How does a binder grip a surface that offers so few large side chains? This site on a bacterial TfoX N-terminal domain-containing protein is largely helical and rich in alanine and glycine, with scattered larger hydrophobic residues and a few charges. A nanobody must cover the nonpolar patches without leaving buried polar groups unpaired.

Target: MARDAGLEAMVNDALRGQPGLITKAMFGGWVWMQHGNLLCGAKTDSLLVRLGKDNVAWALELPGVTAMMSGTRPMRGWVRASAEAYGGGATFDPLIAGALAFVATLPRK

Starting nanobody: QVQLQESGGGLVQAGGSLRLSCAVSGISASGVIAYWYRQAPGKQRELVAIITQNGLTAYADSAKGRFTISRDNTKNTVYLQMDNLKPEDTAVYYCNALRDRRNYWGQGTQVTVSS

This is the structural model for those sequences.
Amino acid sequence: MARDAGLEAMVNDALRGQPGLITKAMFGGWVWMQHGNLLCGAKTDSLLVRLGKDNVAWALELPGVTAMMSGTRPMRGWVRASAEAYGGGATFDPLIAGALAFVATLPRK
Amino acid sequence: QVQLQESGGGLVQAGGSLRLSCAVSGISASGVIAYWYRQAPGKQRELVAIITQNGLTAYADSAKGRFTISRDNTKNTVYLQMDNLKPEDTAVYYCNALRDRRNYWGQGTQVTVSS
């Protein structure tokens, strides 16, 4: 597993008190689910964030943020933020907020 | 110390309006992402609204068209304007803020909407 304890701690702090959270090992790292929906993930040098297909454009303009890839195919609605991006609150915070806003639009499971 | 203090809750008739305030101290409200959540008796806490550092907003379906989140940086305060209130809006409303990867919660303010 390519877990990143430091990044995981940052995500846990940002999500403290959020309802309906479950975490587990997934995709070679650690993932957060809210009300049964994938919210975000963390692995070495990678914060994986679910923003929704209509809400990725602003994030892709930020340094260190790229489309999340599954092999050669982009995962629609997801972005990957490197440490360049998530190391600063000016990028990290709005990514987490975007994920929470998107998951709030999904049916609870 | 960072503190969030909600106010503006109370008893209101259905169809009425309330404005909730979240006074932010210890950090500047301009640098936070702010949220309003609510928790009705016997239910899980649910997201109501988000406002980002650059002023973008998002709302839960139950709030769209009736509630407006805003921020006044000169007063270091986040607001939730609630219009056309319904009995199902009865809940404790919580202010929540994210700054520099840290999450802060207020103590909540009770909103009660009578039919």

Residues are numbered sequentially along each chain, without an antibody numbering scheme. Every structure and binding outcome here is computed rather than measured. Each step edits the parent sequence, meaning the best nanobody so far.

## Step 1: I33→Y and N103→L

In the nanobody's CDR1, I33 rests on target D93, P94 and A97. In CDR3, N103 hydrogen-bonds to the backbone of target A14 and, through its own backbone, to R16. The pair is predicted to weaken binding. The variant has no reliable placement, so neither crowding by tyrosine nor the lost amide can be singled out.

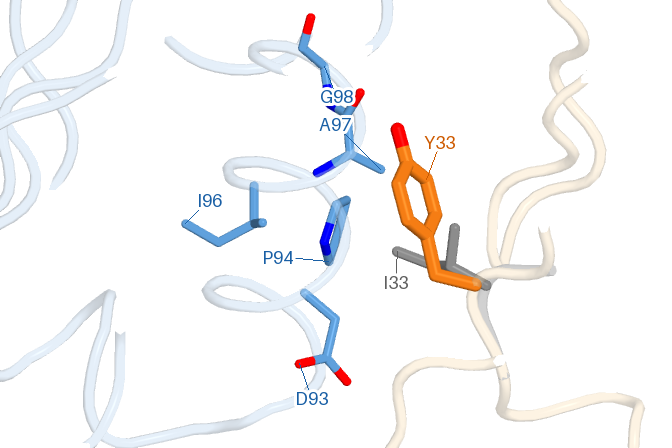
I33→Y overlaid on the parent's pose near target D93, P94 and A97, with the old side chain gray, the new one orange and target residues blue. In every panel, a dashed line is a polar contact in that particular model; the text counts only contacts that most of the models share.

## Step 2: A58→F

A58, in CDR2, only grazes target A101. With phenylalanine here, predicted affinity increases greatly, and the variant becomes the parent sequence. The ring lies against A101, probably covering a nonpolar stretch of helix that a methyl group can hardly reach.

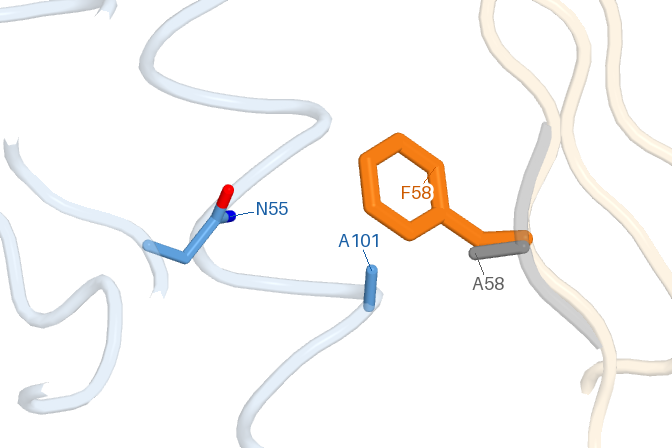
A58→F beside target N55 and A101.

## Step 3: I33→N and L98→I

I33 covers target D93, P94 and A97, while L98 in CDR3 lies against A14, D93 and I96. This variant is predicted to bind more weakly. N33 keeps only A97 and I98 only D93. Gains elsewhere, including nanobody Q53 against target P94, apparently cannot replace the hydrophobic packing lost to a polar side chain and a differently branched one.

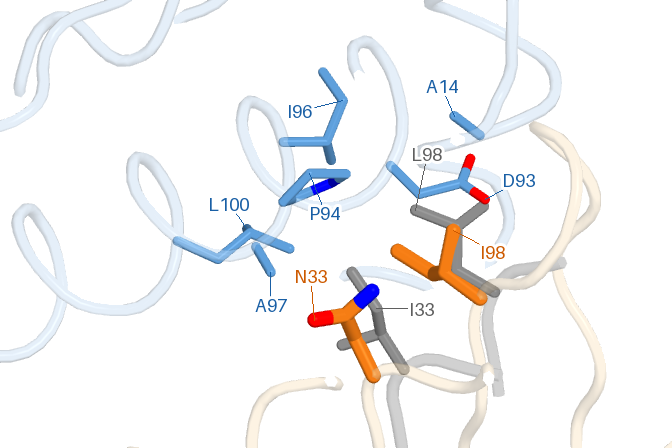
I33→N and L98→I near target A14, D93, P94, I96 and A97.

## Step 4: R99→V and N103→G

R99, in CDR3, brushes target D93, and N103 bonds to A14 and R16. Together the edits are predicted to be helpful, and both enter the parent sequence.

V99 remains marginal, but G103 pairs backbone to backbone with target D13 and keeps the R16 bond. Nanobody R101 gains a backbone pairing with A14, and F58 reaches T105. Glycine may let the loop settle closer, though the credit cannot be divided between the edits.

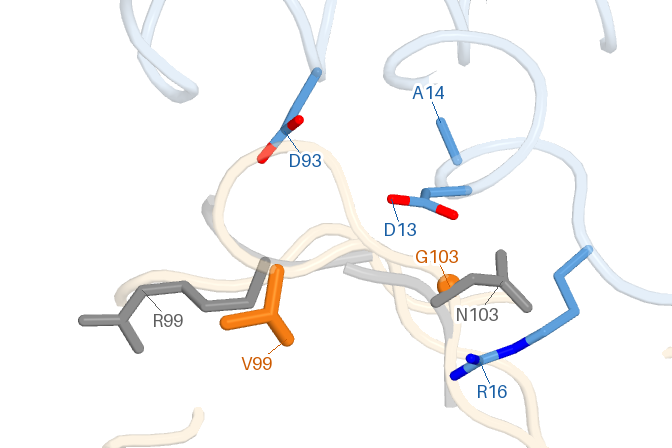
N103→G and R99→V near target D13, A14, R16 and D93.

## Step 5: R101→Y

R101, in CDR3, hydrogen-bonds to the backbone of target Y86 and G87 and lies against G89 and F92, while its own backbone bonds to A14 and D93. Tyrosine is predicted to be very harmful. No dependable pose emerges, plausibly because a rigid ring cannot reproduce arginine's flexible reach and hydrogen-bond donors.

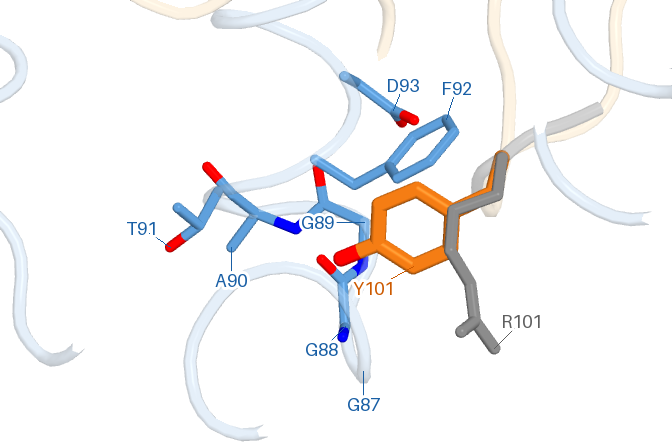
R101→Y overlaid on the parent's pose near target G87, G89, F92 and D93.

## Step 6: R101→G

This edit removes the side chain that reaches target Y86, G87 and F92. Predicted affinity decreases sharply, again without a trustworthy pose. Excess bulk cannot be the problem here, which suggests that the arginine side chain itself helps anchor the loop.

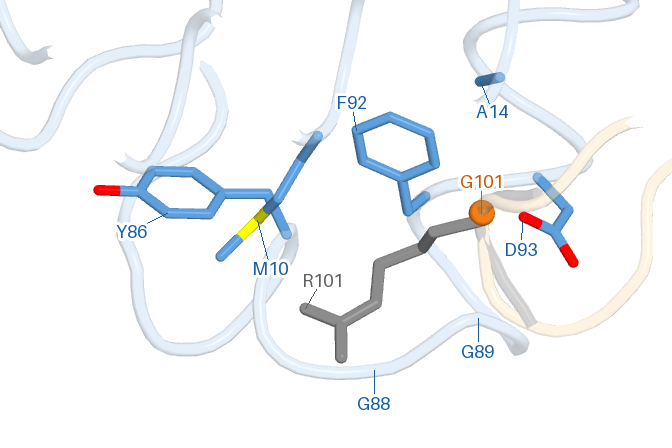
R101→G overlaid on the parent's pose near target M10, Y86, G89 and F92.

## Step 7: F58→A and R101→S

F58 covers target A101, A104 and T105, and R101 reaches Y86 and G87. The combination is predicted to weaken binding. A58 hardly meets the helix, and S101 loses the Y86 and G87 bonds, although it still touches F92 and its hydroxyl bonds to D93. That bond may help preserve a pose where tyrosine and glycine do not.

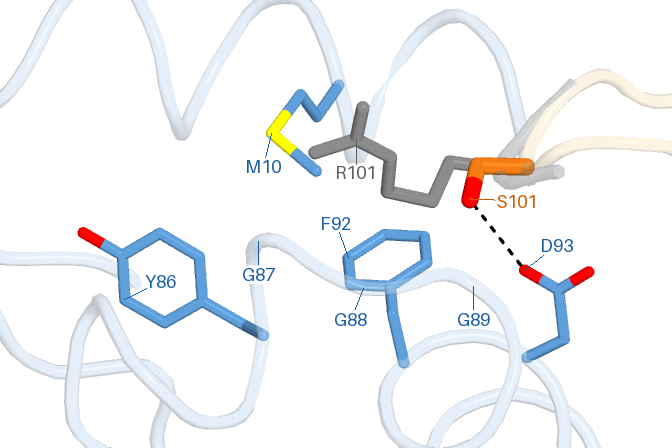
R101→S among target Y86, G87, F92 and D93.

## Step 8: Q53→W and R101→L

Q53, in CDR2, skims target G89, A90 and P94, near the Y86 and G87 backbone held by R101. The variant is predicted to bind far more weakly and has no convincing placement. Leucine offers no side-chain hydrogen bonds, consistent with the earlier arginine replacements, but the bulky tryptophan may also contribute.

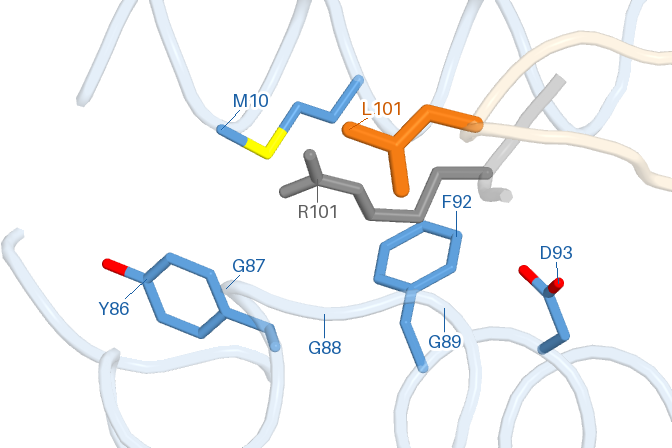
R101→L overlaid on the parent's pose near target Y86, G87 and F92.

## Step 9: Y35→I and G103→L

Y35, in CDR1, rests on target A97 and L100, while G103 makes backbone bonds to D13 and R16. Predicted affinity decreases steeply. The nanobody docks differently, with I35 on A97 and L103 displaced to L100 and A101. Leucine may fit poorly where glycine sits, though the other edit clouds that reading.

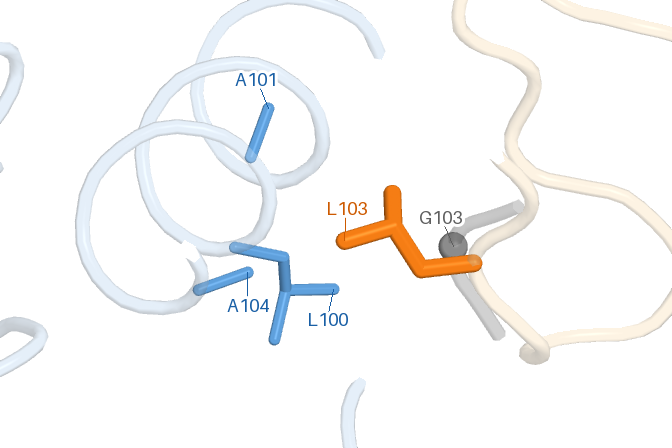
G103→L near target L100, A101 and A104, with the parent overlaid on the variant's pose.

## Step 10: G31→R and N54→D

Neither G31 in CDR1 nor N54 in CDR2 touches the target consistently. These edits are predicted to strengthen binding, and both are carried forward. The new charged residues make no lasting target contact either, so the contacts do not explain the gain.

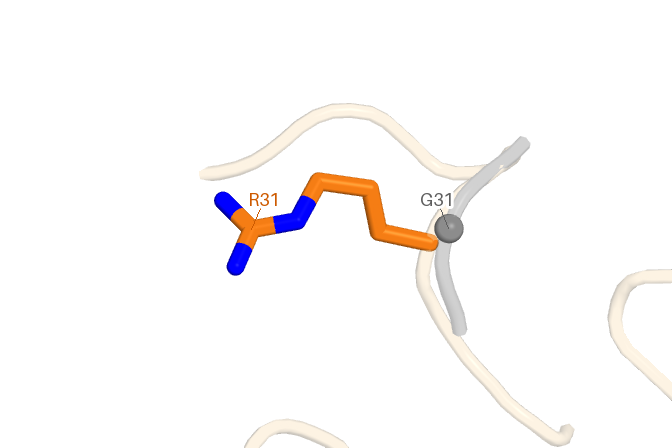
G31→R, with no target residue close enough to draw.

## Step 11: F58→N and G103→N

F58 lies along target A101, A104 and T105, and G103 pairs with the D13 backbone. The edits are predicted to be strongly harmful. N58 scarcely reaches A101. N103 keeps the D13 bond and regains A14, while nanobody R101 loses its own A14 pairing. Given step 2, the missing ring probably accounts for part of the loss.

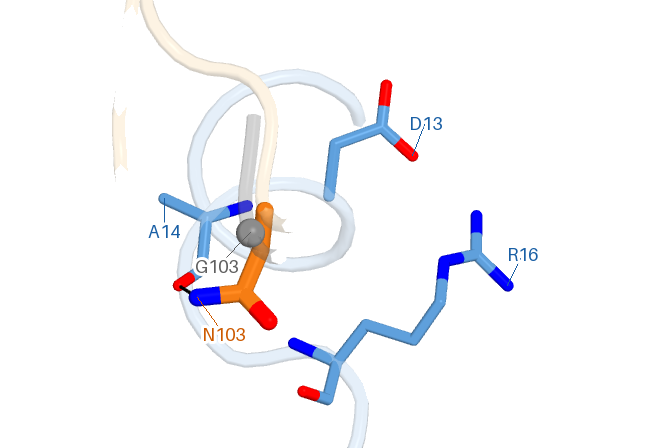
G103→N beside target D13, A14 and R16.

## Step 12: L98→V and G103→Y

L98 spans target A14, D93 and I96, and G103 bonds to D13. This nanobody is predicted to bind more weakly. V98 retains only D93, while Y103 leans on A14 without the D13 bond, and several contacts shift elsewhere. Valine seems too short to span the patch, and tyrosine may hinder the backbone's approach.

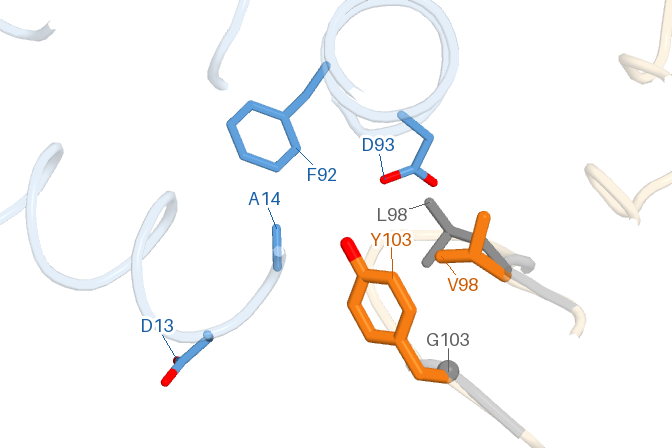
G103→Y and L98→V near target D13, A14 and D93, with the parent overlaid on the variant's pose.

## Step 13: A34→G and Y35→G

In CDR1, A34 has no persistent target contact, while Y35 covers target A97 and L100. The double glycine variant is predicted to bind more tightly and becomes the parent sequence.

Neither glycine holds onto the target. However, nanobody R102 gains a salt bridge to D13 and packs against R16, and framework Y37 moves its packing from P19 to Q18. Removing bulk may allow a better overall seating that outweighs the ring's own contacts.

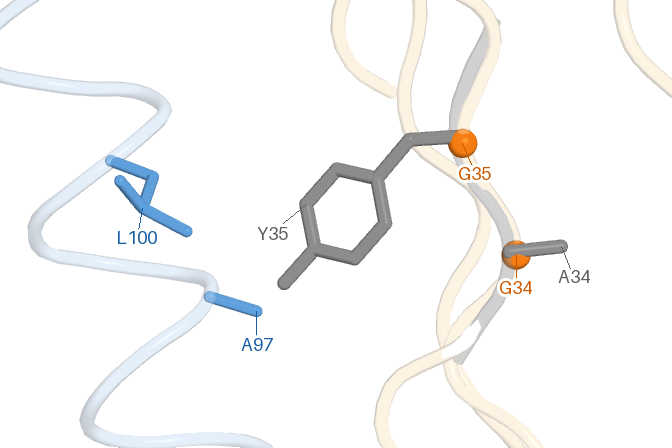
Y35→G and A34→G near target A97 and L100.

## Step 14: D100→H and G103→D

Both CDR3 residues bond through their backbones, D100 to target D93 and G103 to D13 and R16. The pair is predicted to weaken binding severely. The pose changes, leaving H100 just within reach of target L62 and P63, and D103 on A90. An aspartate so close to D13 could be repelled, although histidine's role is unresolved.

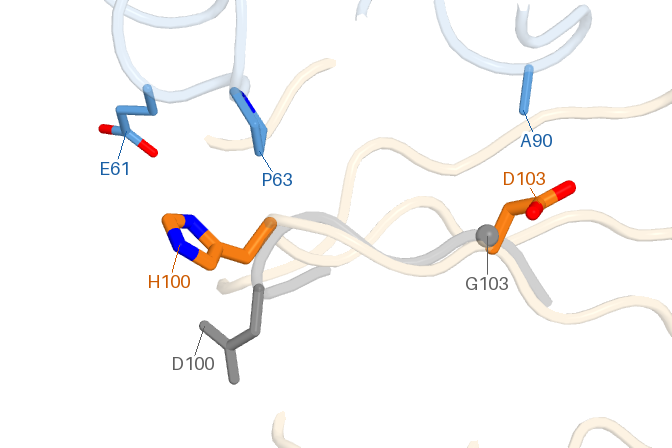
G103→D and D100→H near target E61, P63 and A90, with the parent overlaid on the variant's pose.

## Step 15: L98→P and G103→A

L98 contacts target A14, D93 and I96, and G103 bonds to D13 and R16. Here predicted affinity decreases greatly. A103 preserves both backbone bonds, but P98 only brushes D93, and nanobody I33, Q44 and R45 each lose a contact. Proline is the likelier cause, since it shortens the side chain and constrains the loop, but it is not tested alone.

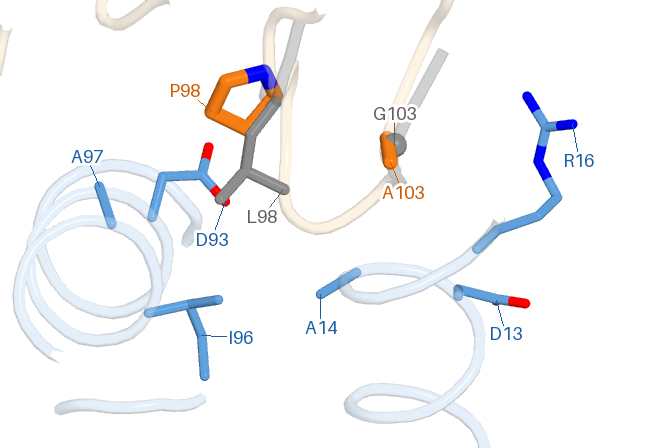
G103→A and L98→P near target D13, A14, R16, D93 and I96.

## Step 16: R101→K and Y104→Q

R101 now lies against target M10, G87, G88 and F92 and bonds to Y86 and G87. Y104, also in CDR3, grazes R16. The edits are predicted to be harmful.

K101 keeps the G87 bond but loses Y86 and the packing on both glycines. Q104 bonds to R16, while nanobody R102 loses its D13 salt bridge and R16 packing. Positive charge alone may not substitute for arginine's broad, flat tip, though either edit could be responsible.

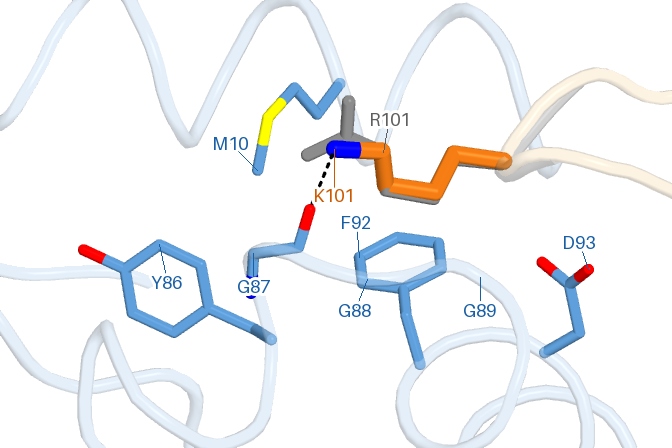
R101→K among target M10, Y86, G87, G88 and F92.

## What this target wants

The best design comes from step 13 and is predicted to bind far more tightly than the start, with a confidently modelled interface. It carries G31→R, A34→G, Y35→G, N54→D, A58→F, R99→V and N103→G.

Final nanobody: QVQLQESGGGLVQAGGSLRLSCAVSGISASRVIGGWYRQAPGKQRELVAIITQDGLTFYADSAKGRFTISRDNTKNTVYLQMDNLKPEDTAVYYCNALVDRRGYWGQGTQVTVSS

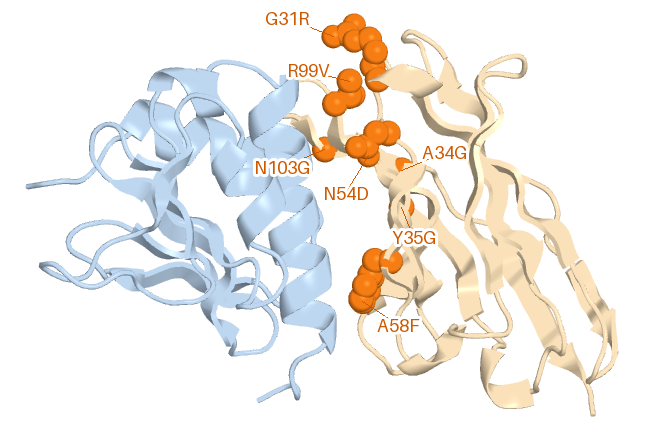
The final complex, with the target pale blue, the nanobody pale orange and side chains that differ from the start as orange spheres.

The predictions favor hydrophobic cover along the target helix from D93 to T105. Nanobody I33 and L98 supply aliphatic packing at one end, and F58 lays an aromatic ring over the other, beside L47 and I50. Framework Y37, Q44, R45 and W105 hold the target loops around Q18 and H35.

In CDR3, they favor arginine at 101 for the target's Y86 and G87 backbone, with R102 pairing with D13 and glycine at 103 lying close to it. Glycines at 34 and 35 are favored as a pair, while the value of R31, D54 and V99 remains unexplained.

The predictions discourage replacing R101, shrinking F58, reshaping L98, exchanging I33 for tyrosine or asparagine, and placing bulk or negative charge at 103. Only the preferences at 58 and 101 are supported by single edits, so the rest are more tentative.